User: The target is ribonuclease H from an unclassified Chloroflexota bacterium: MIEIYTDGACKGNPGKGGWAAIIINQGNKSLISGANEHTTNNKMELTAVIRALETLVPGQTATVFSDSQYVINSITRNWKRNANLELWKEFDLLNQNLTVTWKWVKGHSGHALNEEADQLANKEVEKMNNKTT

The starting nanobody, numbered sequentially, is: QVQLVESGGGLVQAGGSLRLSCAASGSFRSILRMGWYRQAPGKQREVVATSNDDGSTTYADSVKGRFTISRDNDKNTVDLQMNNLKPEDTADYYCRALFAFSEETFTHYWGQGTQVTVSS

Predicted complex (target, then binder):
Amino acid sequence: MIEIYTDGACKGNPGKGGWAAIIINQGNKSLISGANEHTTNNKMELTAVIRALETLVPGQTATVFSDSQYVINSITRNWKRNANLELWKEFDLLNQNLTVTWKWVKGHSGHALNEEADQLANKEVEKMNNKTT
Amino acid sequence: QVQLVESGGGLVQAGGSLRLSCAASGSFRSILRMGWYRQAPGKQREVVATSNDDGSTTYADSVKGRFTISRDNDKNTVDLQMNNLKPEDTADYYCRALFAFSEETFTHYWGQGTQVTVSS
């Protein structure tokens, strides 16, 4: 069983953003993250998911824990995808080759690894602020 | 857990019609979306049509006006009526559904697929 914990952060909307994913595969923990100098919170949330799914091999099964209503509802409620169309195309191609269980988690609800992903995403934003000062 | 079983595939002449059916079974709270995907030899799998639990539908541009998706929420089935079939519609057709197991837990499942061959 593979577990993935994602989060995105953005100072301003748009503004400087960061994304992170924590991947647990049979007890092995992997961390991936990145930054974007001009982005939105929703774009970072979706990017975290996409980059985590990219680490998987086609046919794998995973559970993704996300506190992003944008990501979860865009998947489950057929929300209009007027923004981030290229990212959603990328997502769809990855997702259709996997078996993903989506778990919506309420922000700051005691999910330690989602909190760690949040911290990593914010750290990416902080790195950019330090570079510009 | 859950299962999706497709039926109705086969060989058909160009211009003909075919109806695919997919039945969902197992233990779940609800089905948020049911739909049909296809994969031709050497091509990426693509969405054909979807039907959401709110009644909304979507279609690929290549099938609009020819294919009709319909859903029976009582039987947990989704059908794809395919009219005016063309050789380029030849593919493996897969049922896909998004199941809700709770208000917080959602999973996509694939059926095993059914082959459609449209001869010229």

All structures and binding effects here are predictions from modelled interfaces, not measurements.

What do the binder mutations S56A and R96K do?

Expert: Predicted binding is greatly reduced. S56 in CDR2 originally grazes target N78, and R96 in CDR3 grazes target N95 and Q96. The variant has no reliable pose, and such faint contacts don't explain so large a loss.

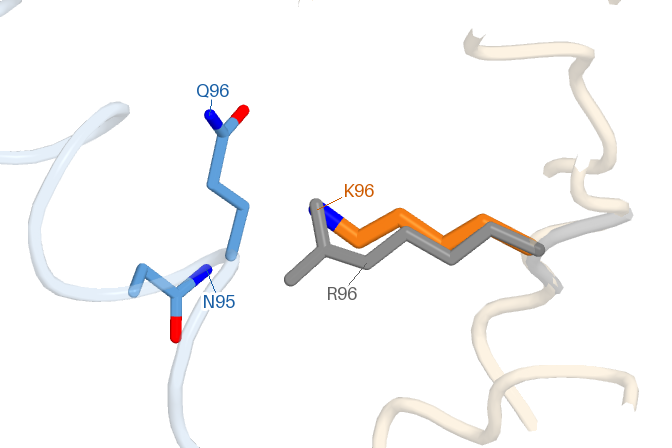
R96K near target N95 and Q96, overlaid on the earlier pose, with the old side chain gray, the new one orange and target residues blue. In every panel, a dashed line is a polar contact in that particular model; the discussion ignores those that don't recur across predictions.

User: What about R33Y, N52W and F106L?

Expert: The modelled interface deteriorates sharply, leaving the pose uncertain. In the baseline, R33 in CDR1 hydrogen-bonds to the target's I75 backbone, and N52 in CDR2 rests against target N78. F106 in CDR3 packs against target I72, T76 and W102 and shares a backbone hydrogen bond with W102. Leucine may underfill that largely hydrophobic patch, though either new aromatic could also interfere.

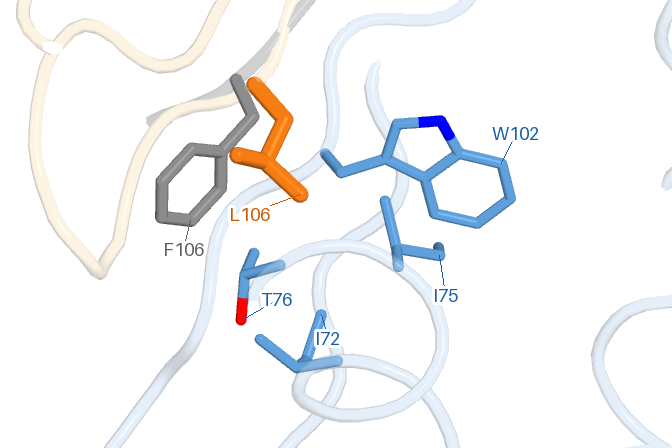
F106L with target I72, I75, T76 and W102.

User: And F106I with T107K?

Expert: This is a far poorer predicted binder, with no dependable placement. T107 in CDR3 normally touches and hydrogen-bonds to target T101. Lysine puts a long, charged chain there while the neighboring ring is lost, and either could matter.

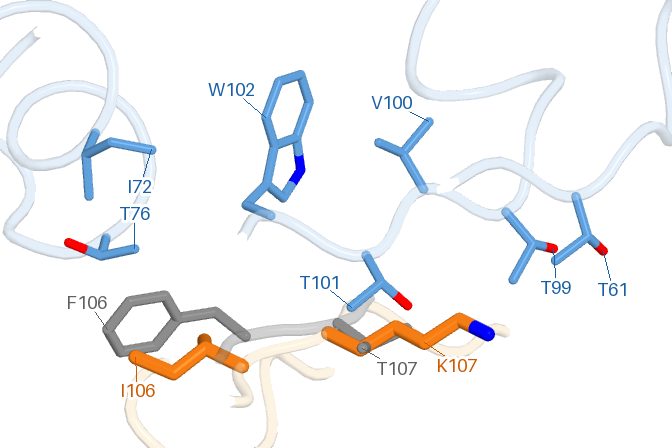
F106I and T107K overlaid on the earlier pose, near target I72, T76, T101 and W102.

User: How do L98Y and T107L fare?

Expert: Computed binding goes down, and the pose is unresolved. The binder's L98, in CDR3, lies against target T76, where tyrosine may be too large. Leucine also adds bulk opposite target T101.

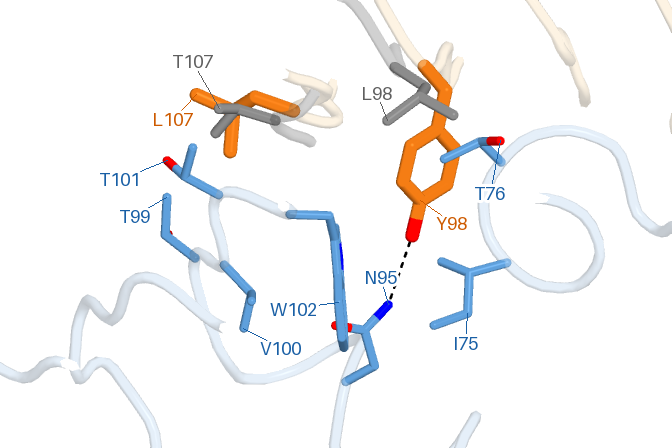
L98Y and T107L near target T76 and T101.

User: What if R96K is paired with L98I?

Expert: Predicted binding falls steeply. Both mutations are conservative, yet no convincing pose emerges. Isoleucine's branching might spoil the fit against target T76, but R96K has now appeared in two large losses.

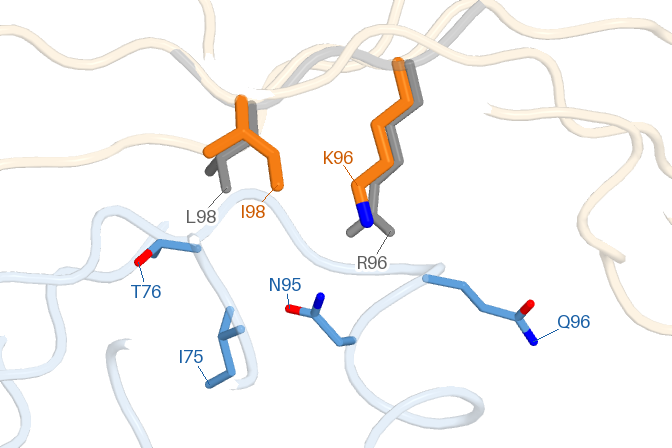
L98I and R96K with target I75, T76, N95 and Q96.

User: What happens with T58N and T107A?

Expert: The modelled interface improves, and this variant becomes the baseline. Position 58 in CDR2 goes from no steady contact to brushing target N78. A107 still packs against target T101 but lacks the hydroxyl for a hydrogen bond. The salt bridge from binder D53 to target R77 also disappears, so the contacts don't readily explain the gain.

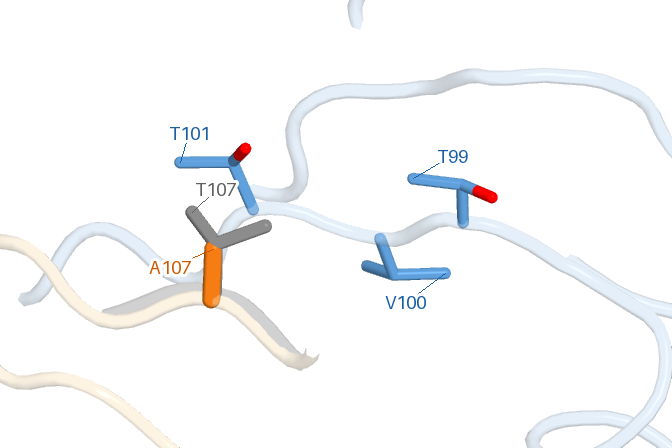
T107A with target T99, V100 and T101.

User: Suppose R96Y comes with the reversion A107T?

Expert: Predicted binding is reduced. In this baseline R96 hydrogen-bonds to the target's N95 backbone, whereas tyrosine makes no lasting contact. T107 regains its bond to target T101, and binder H108 gains one to the target's L98 backbone. Losing the arginine may outweigh both.

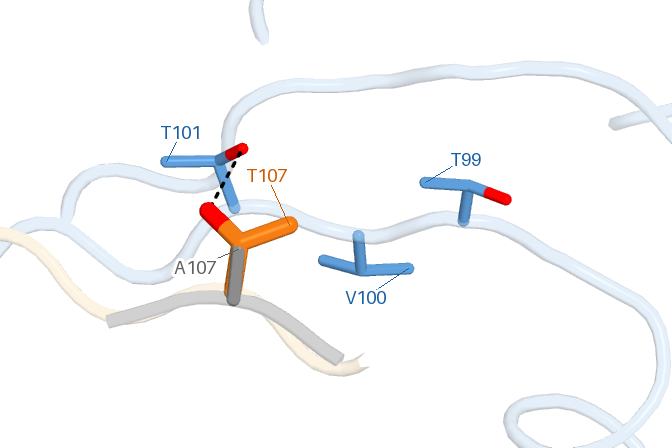
A107T with target T99, V100 and T101.

User: And L32H with R96L?

Expert: Computed binding drops heavily, with no trustworthy pose. L32 in CDR1 sits against target T76, which may suit leucine better than polar histidine. Meanwhile, leucine at 96 cannot reproduce arginine's hydrogen bond to target N95.

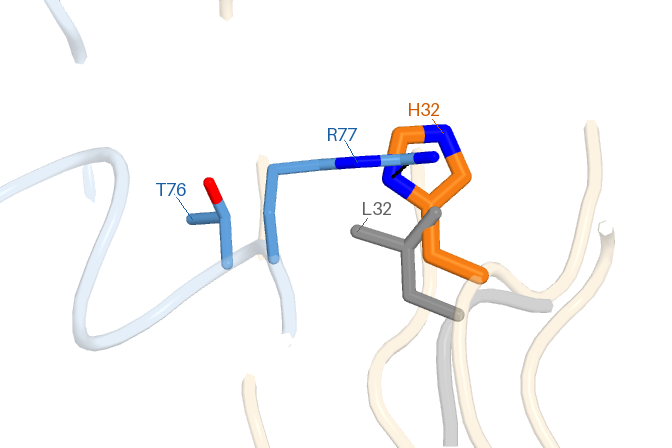
L32H beside target T76 and R77.

User: What do E104F and F106L do together?

Expert: They make a much poorer predicted binder, whose position is uncertain. Binder E104 in CDR3 packs against target W104 and pairs with its backbone, as F106 does with target W102. That resembles an extra strand along the target's sheet, which a new ring at 104 or a lost one at 106 could disturb.

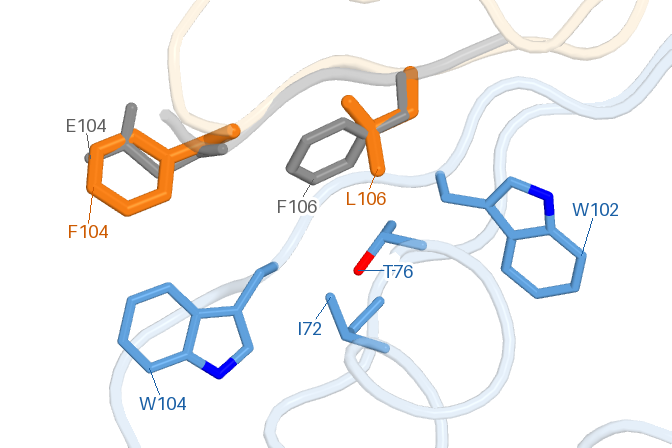
F106L and E104F with target I72, T76, W102 and W104.

User: How about R96G with F106L?

Expert: The modelled interface deteriorates badly and has no clear pose. Glycine removes the side chain that reaches target N95 and may loosen CDR3, while leucine offers less surface to target I72, T76 and W102. Their effects can't be separated.

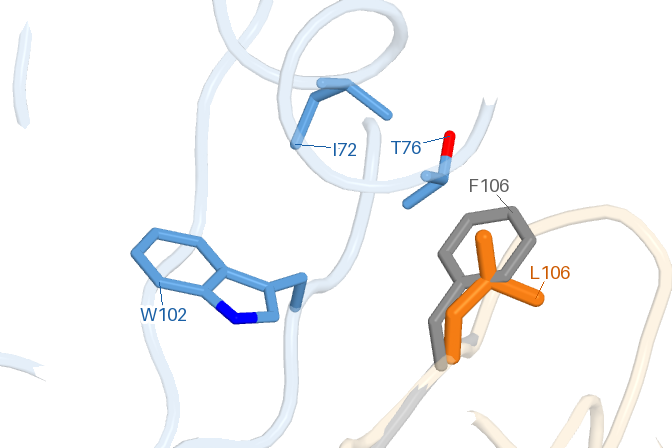
F106L with target I72, T76 and W102.

User: What comes of R33Q and E104T?

Expert: Predicted binding is greatly improved, making this the new baseline. Q33 trades arginine's bond to the target's I75 backbone for a hydrogen bond to target N78 and packing against W79. T104 keeps both the backbone pairing and the packing with target W104. In CDR2, N52 now packs against target W79, D54 hydrogen-bonds to it, and D53 recovers its salt bridge to R77.

The shorter, neutral glutamine may let CDR2 settle against this target loop, and threonine favors strand geometry, but neither is tested alone.

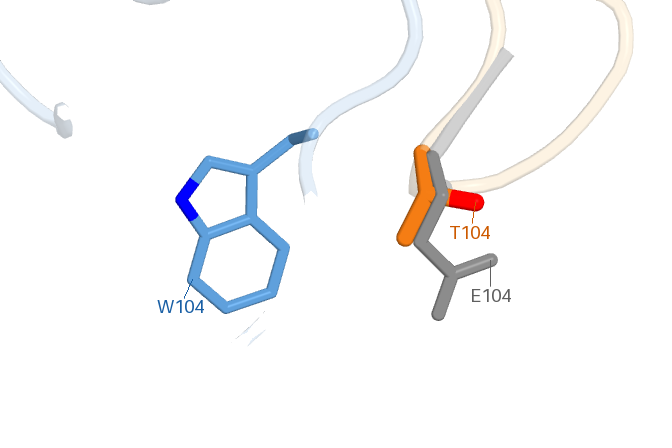
E104T beside target W104.

User: What about D53T, T105V and F106L?

Expert: Computed binding goes down sharply, and no firm pose remains. D53T removes the charge that pairs with target R77. T105V removes a hydroxyl from the CDR3 residue lying against target K103, and F106L again takes the ring away from target I72 and T76.

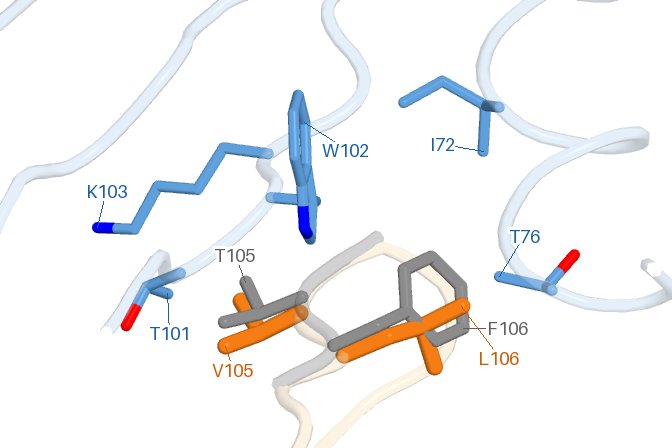
F106L and T105V overlaid on the earlier pose, near target I72, T76, W102 and K103.

User: And Q33E, D53N and T105S?

Expert: This variant is a far weaker predicted binder, with no credible pose. Glutamate puts a charge beside target N78 and W79, asparagine cannot form the salt bridge to target R77, and serine trims the side chain against target K103.

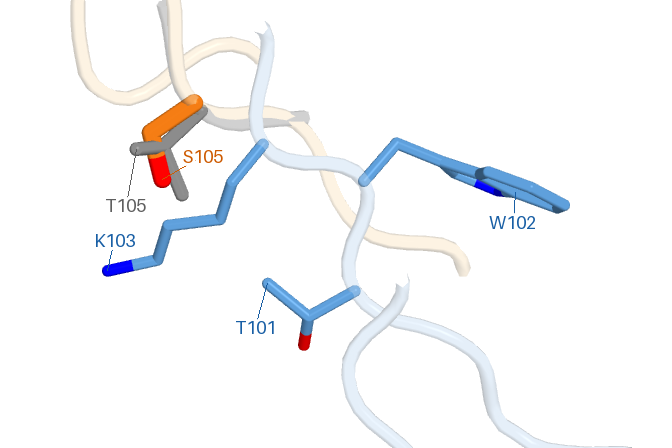
T105S with target T101, W102 and K103.

User: What does T105S do alongside A107T?

Expert: Predicted binding is essentially unchanged, so the baseline stays. S105 still packs against target K103, and T107 adds a hydrogen bond to target T101 with no evident benefit. Both positions seem to accept either small residue, which points to Q33E or D53N for the previous loss.

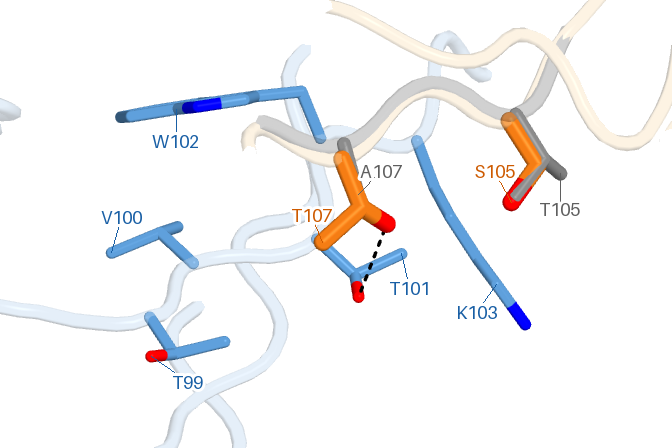
T105S and A107T near target T101 and K103.

User: How do I31V, T105S and H108F fare?

Expert: Computed binding goes up, and all three enter the baseline. Position 31 in CDR1 makes no steady target contact before or after, and S105 stays against target K103. In CDR3, F108 grazes target I75, N95 and V100 as histidine does, and also N78. The packing of binder Q33 against target W79 and of A107 against T101 is lost. Phenylalanine may suit the nonpolar I75 and V100, but these light contacts don't establish the cause.

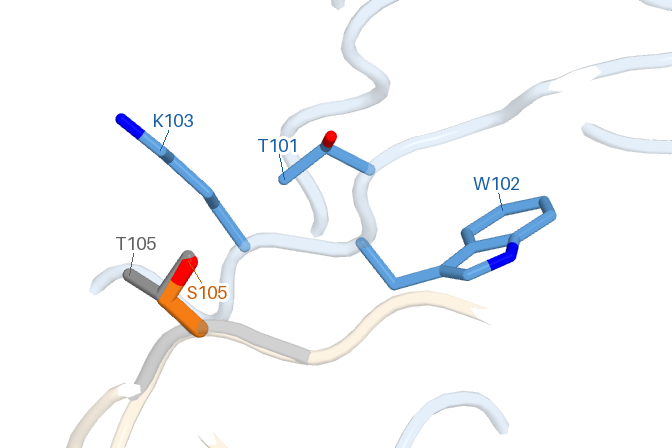
T105S with target T101, W102 and K103.

User: What happens with Q33Y, R96Q and F108V?

Expert: The modelled interface deteriorates severely, and its pose is in doubt. Tyrosine replaces the amide that bonds to target N78 and may crowd that loop. The other mutations shorten two side chains that lightly touch target N95 and its surroundings.

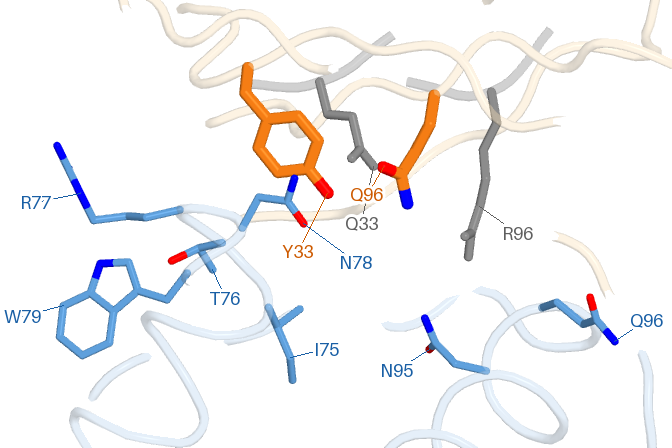
Q33Y and R96Q near target N78, W79, N95 and Q96.

User: And R96N with F106N?

Expert: Predicted binding is greatly reduced, without a reliable pose. A small polar amide seems a poor substitute for the ring against target I72 and T76. R96 only brushes target N95 and Q96 in this baseline, so it may also matter by supporting CDR3's shape.

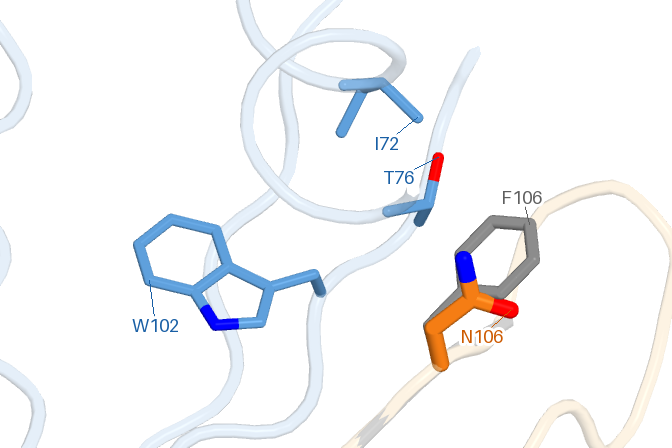
F106N overlaid on the earlier pose, with target I72, T76 and W102.

User: What about T104W and S105F?

Expert: Computed binding falls a long way, and the binder's placement is unclear. Two large aromatics replace small residues lying against target W104 and K103. They may crowd the strand and disrupt its backbone pairing.

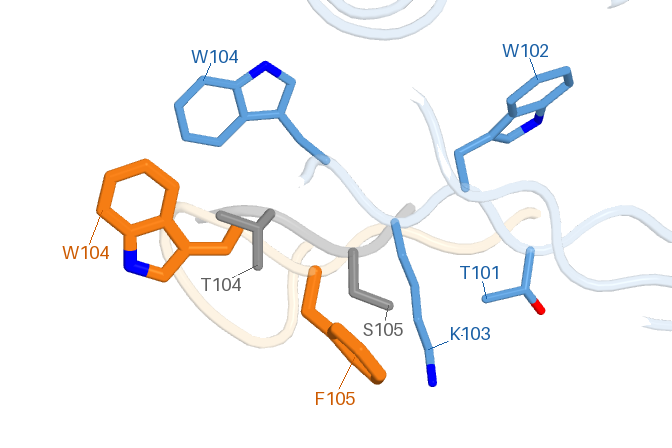
T104W and S105F with target T101, W102, K103 and W104.

User: Which design is best overall, and what does this target want?

Expert: The best carries I31V, R33Q, T58N, E104T, T105S, T107A and H108F. It is a far better predicted binder than the start, with a confidently modelled interface: QVQLVESGGGLVQAGGSLRLSCAASGSFRSVLQMGWYRQAPGKQREVVATSNDDGSTNYADSVKGRFTISRDNDKNTVDLQMNNLKPEDTADYYCRALFAFSETSFAFYWGQGTQVTVSS

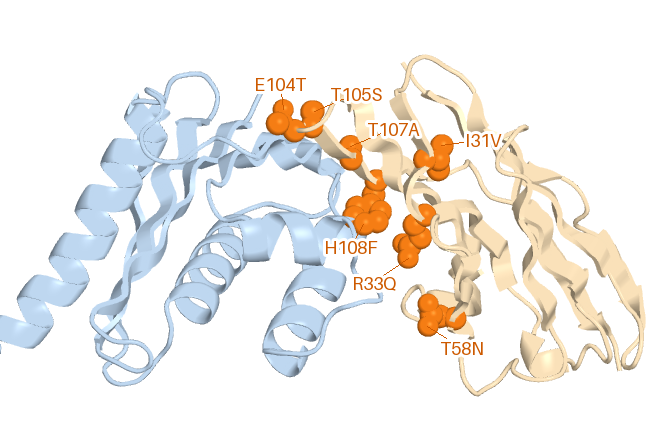
The final complex, with the target pale blue, the binder pale orange and side chains that differ from the start as orange spheres.

The predictions favor a CDR3 that runs along the target's strand, with binder positions 104 and 106 pairing with the backbones of target W104 and W102. They favor phenylalanine at 106 against target I72 and T76, leucines at 32 and 98 against T76, and small side chains at 104, 105 and 107. Framework W110 packs against target Q96 and bonds to its backbone.

The target's R77 to W79 loop appears to suit polar partners: binder Q33 for N78, a negative charge at 53 for R77, and N52 and D54 for W79.

The predictions disfavor aromatics at 33 or 104, losing the charge at 53, and replacing F106 or R96, despite the arginine's slight contacts. Every mutation comes with at least one other, so these preferences are inferred from combinations.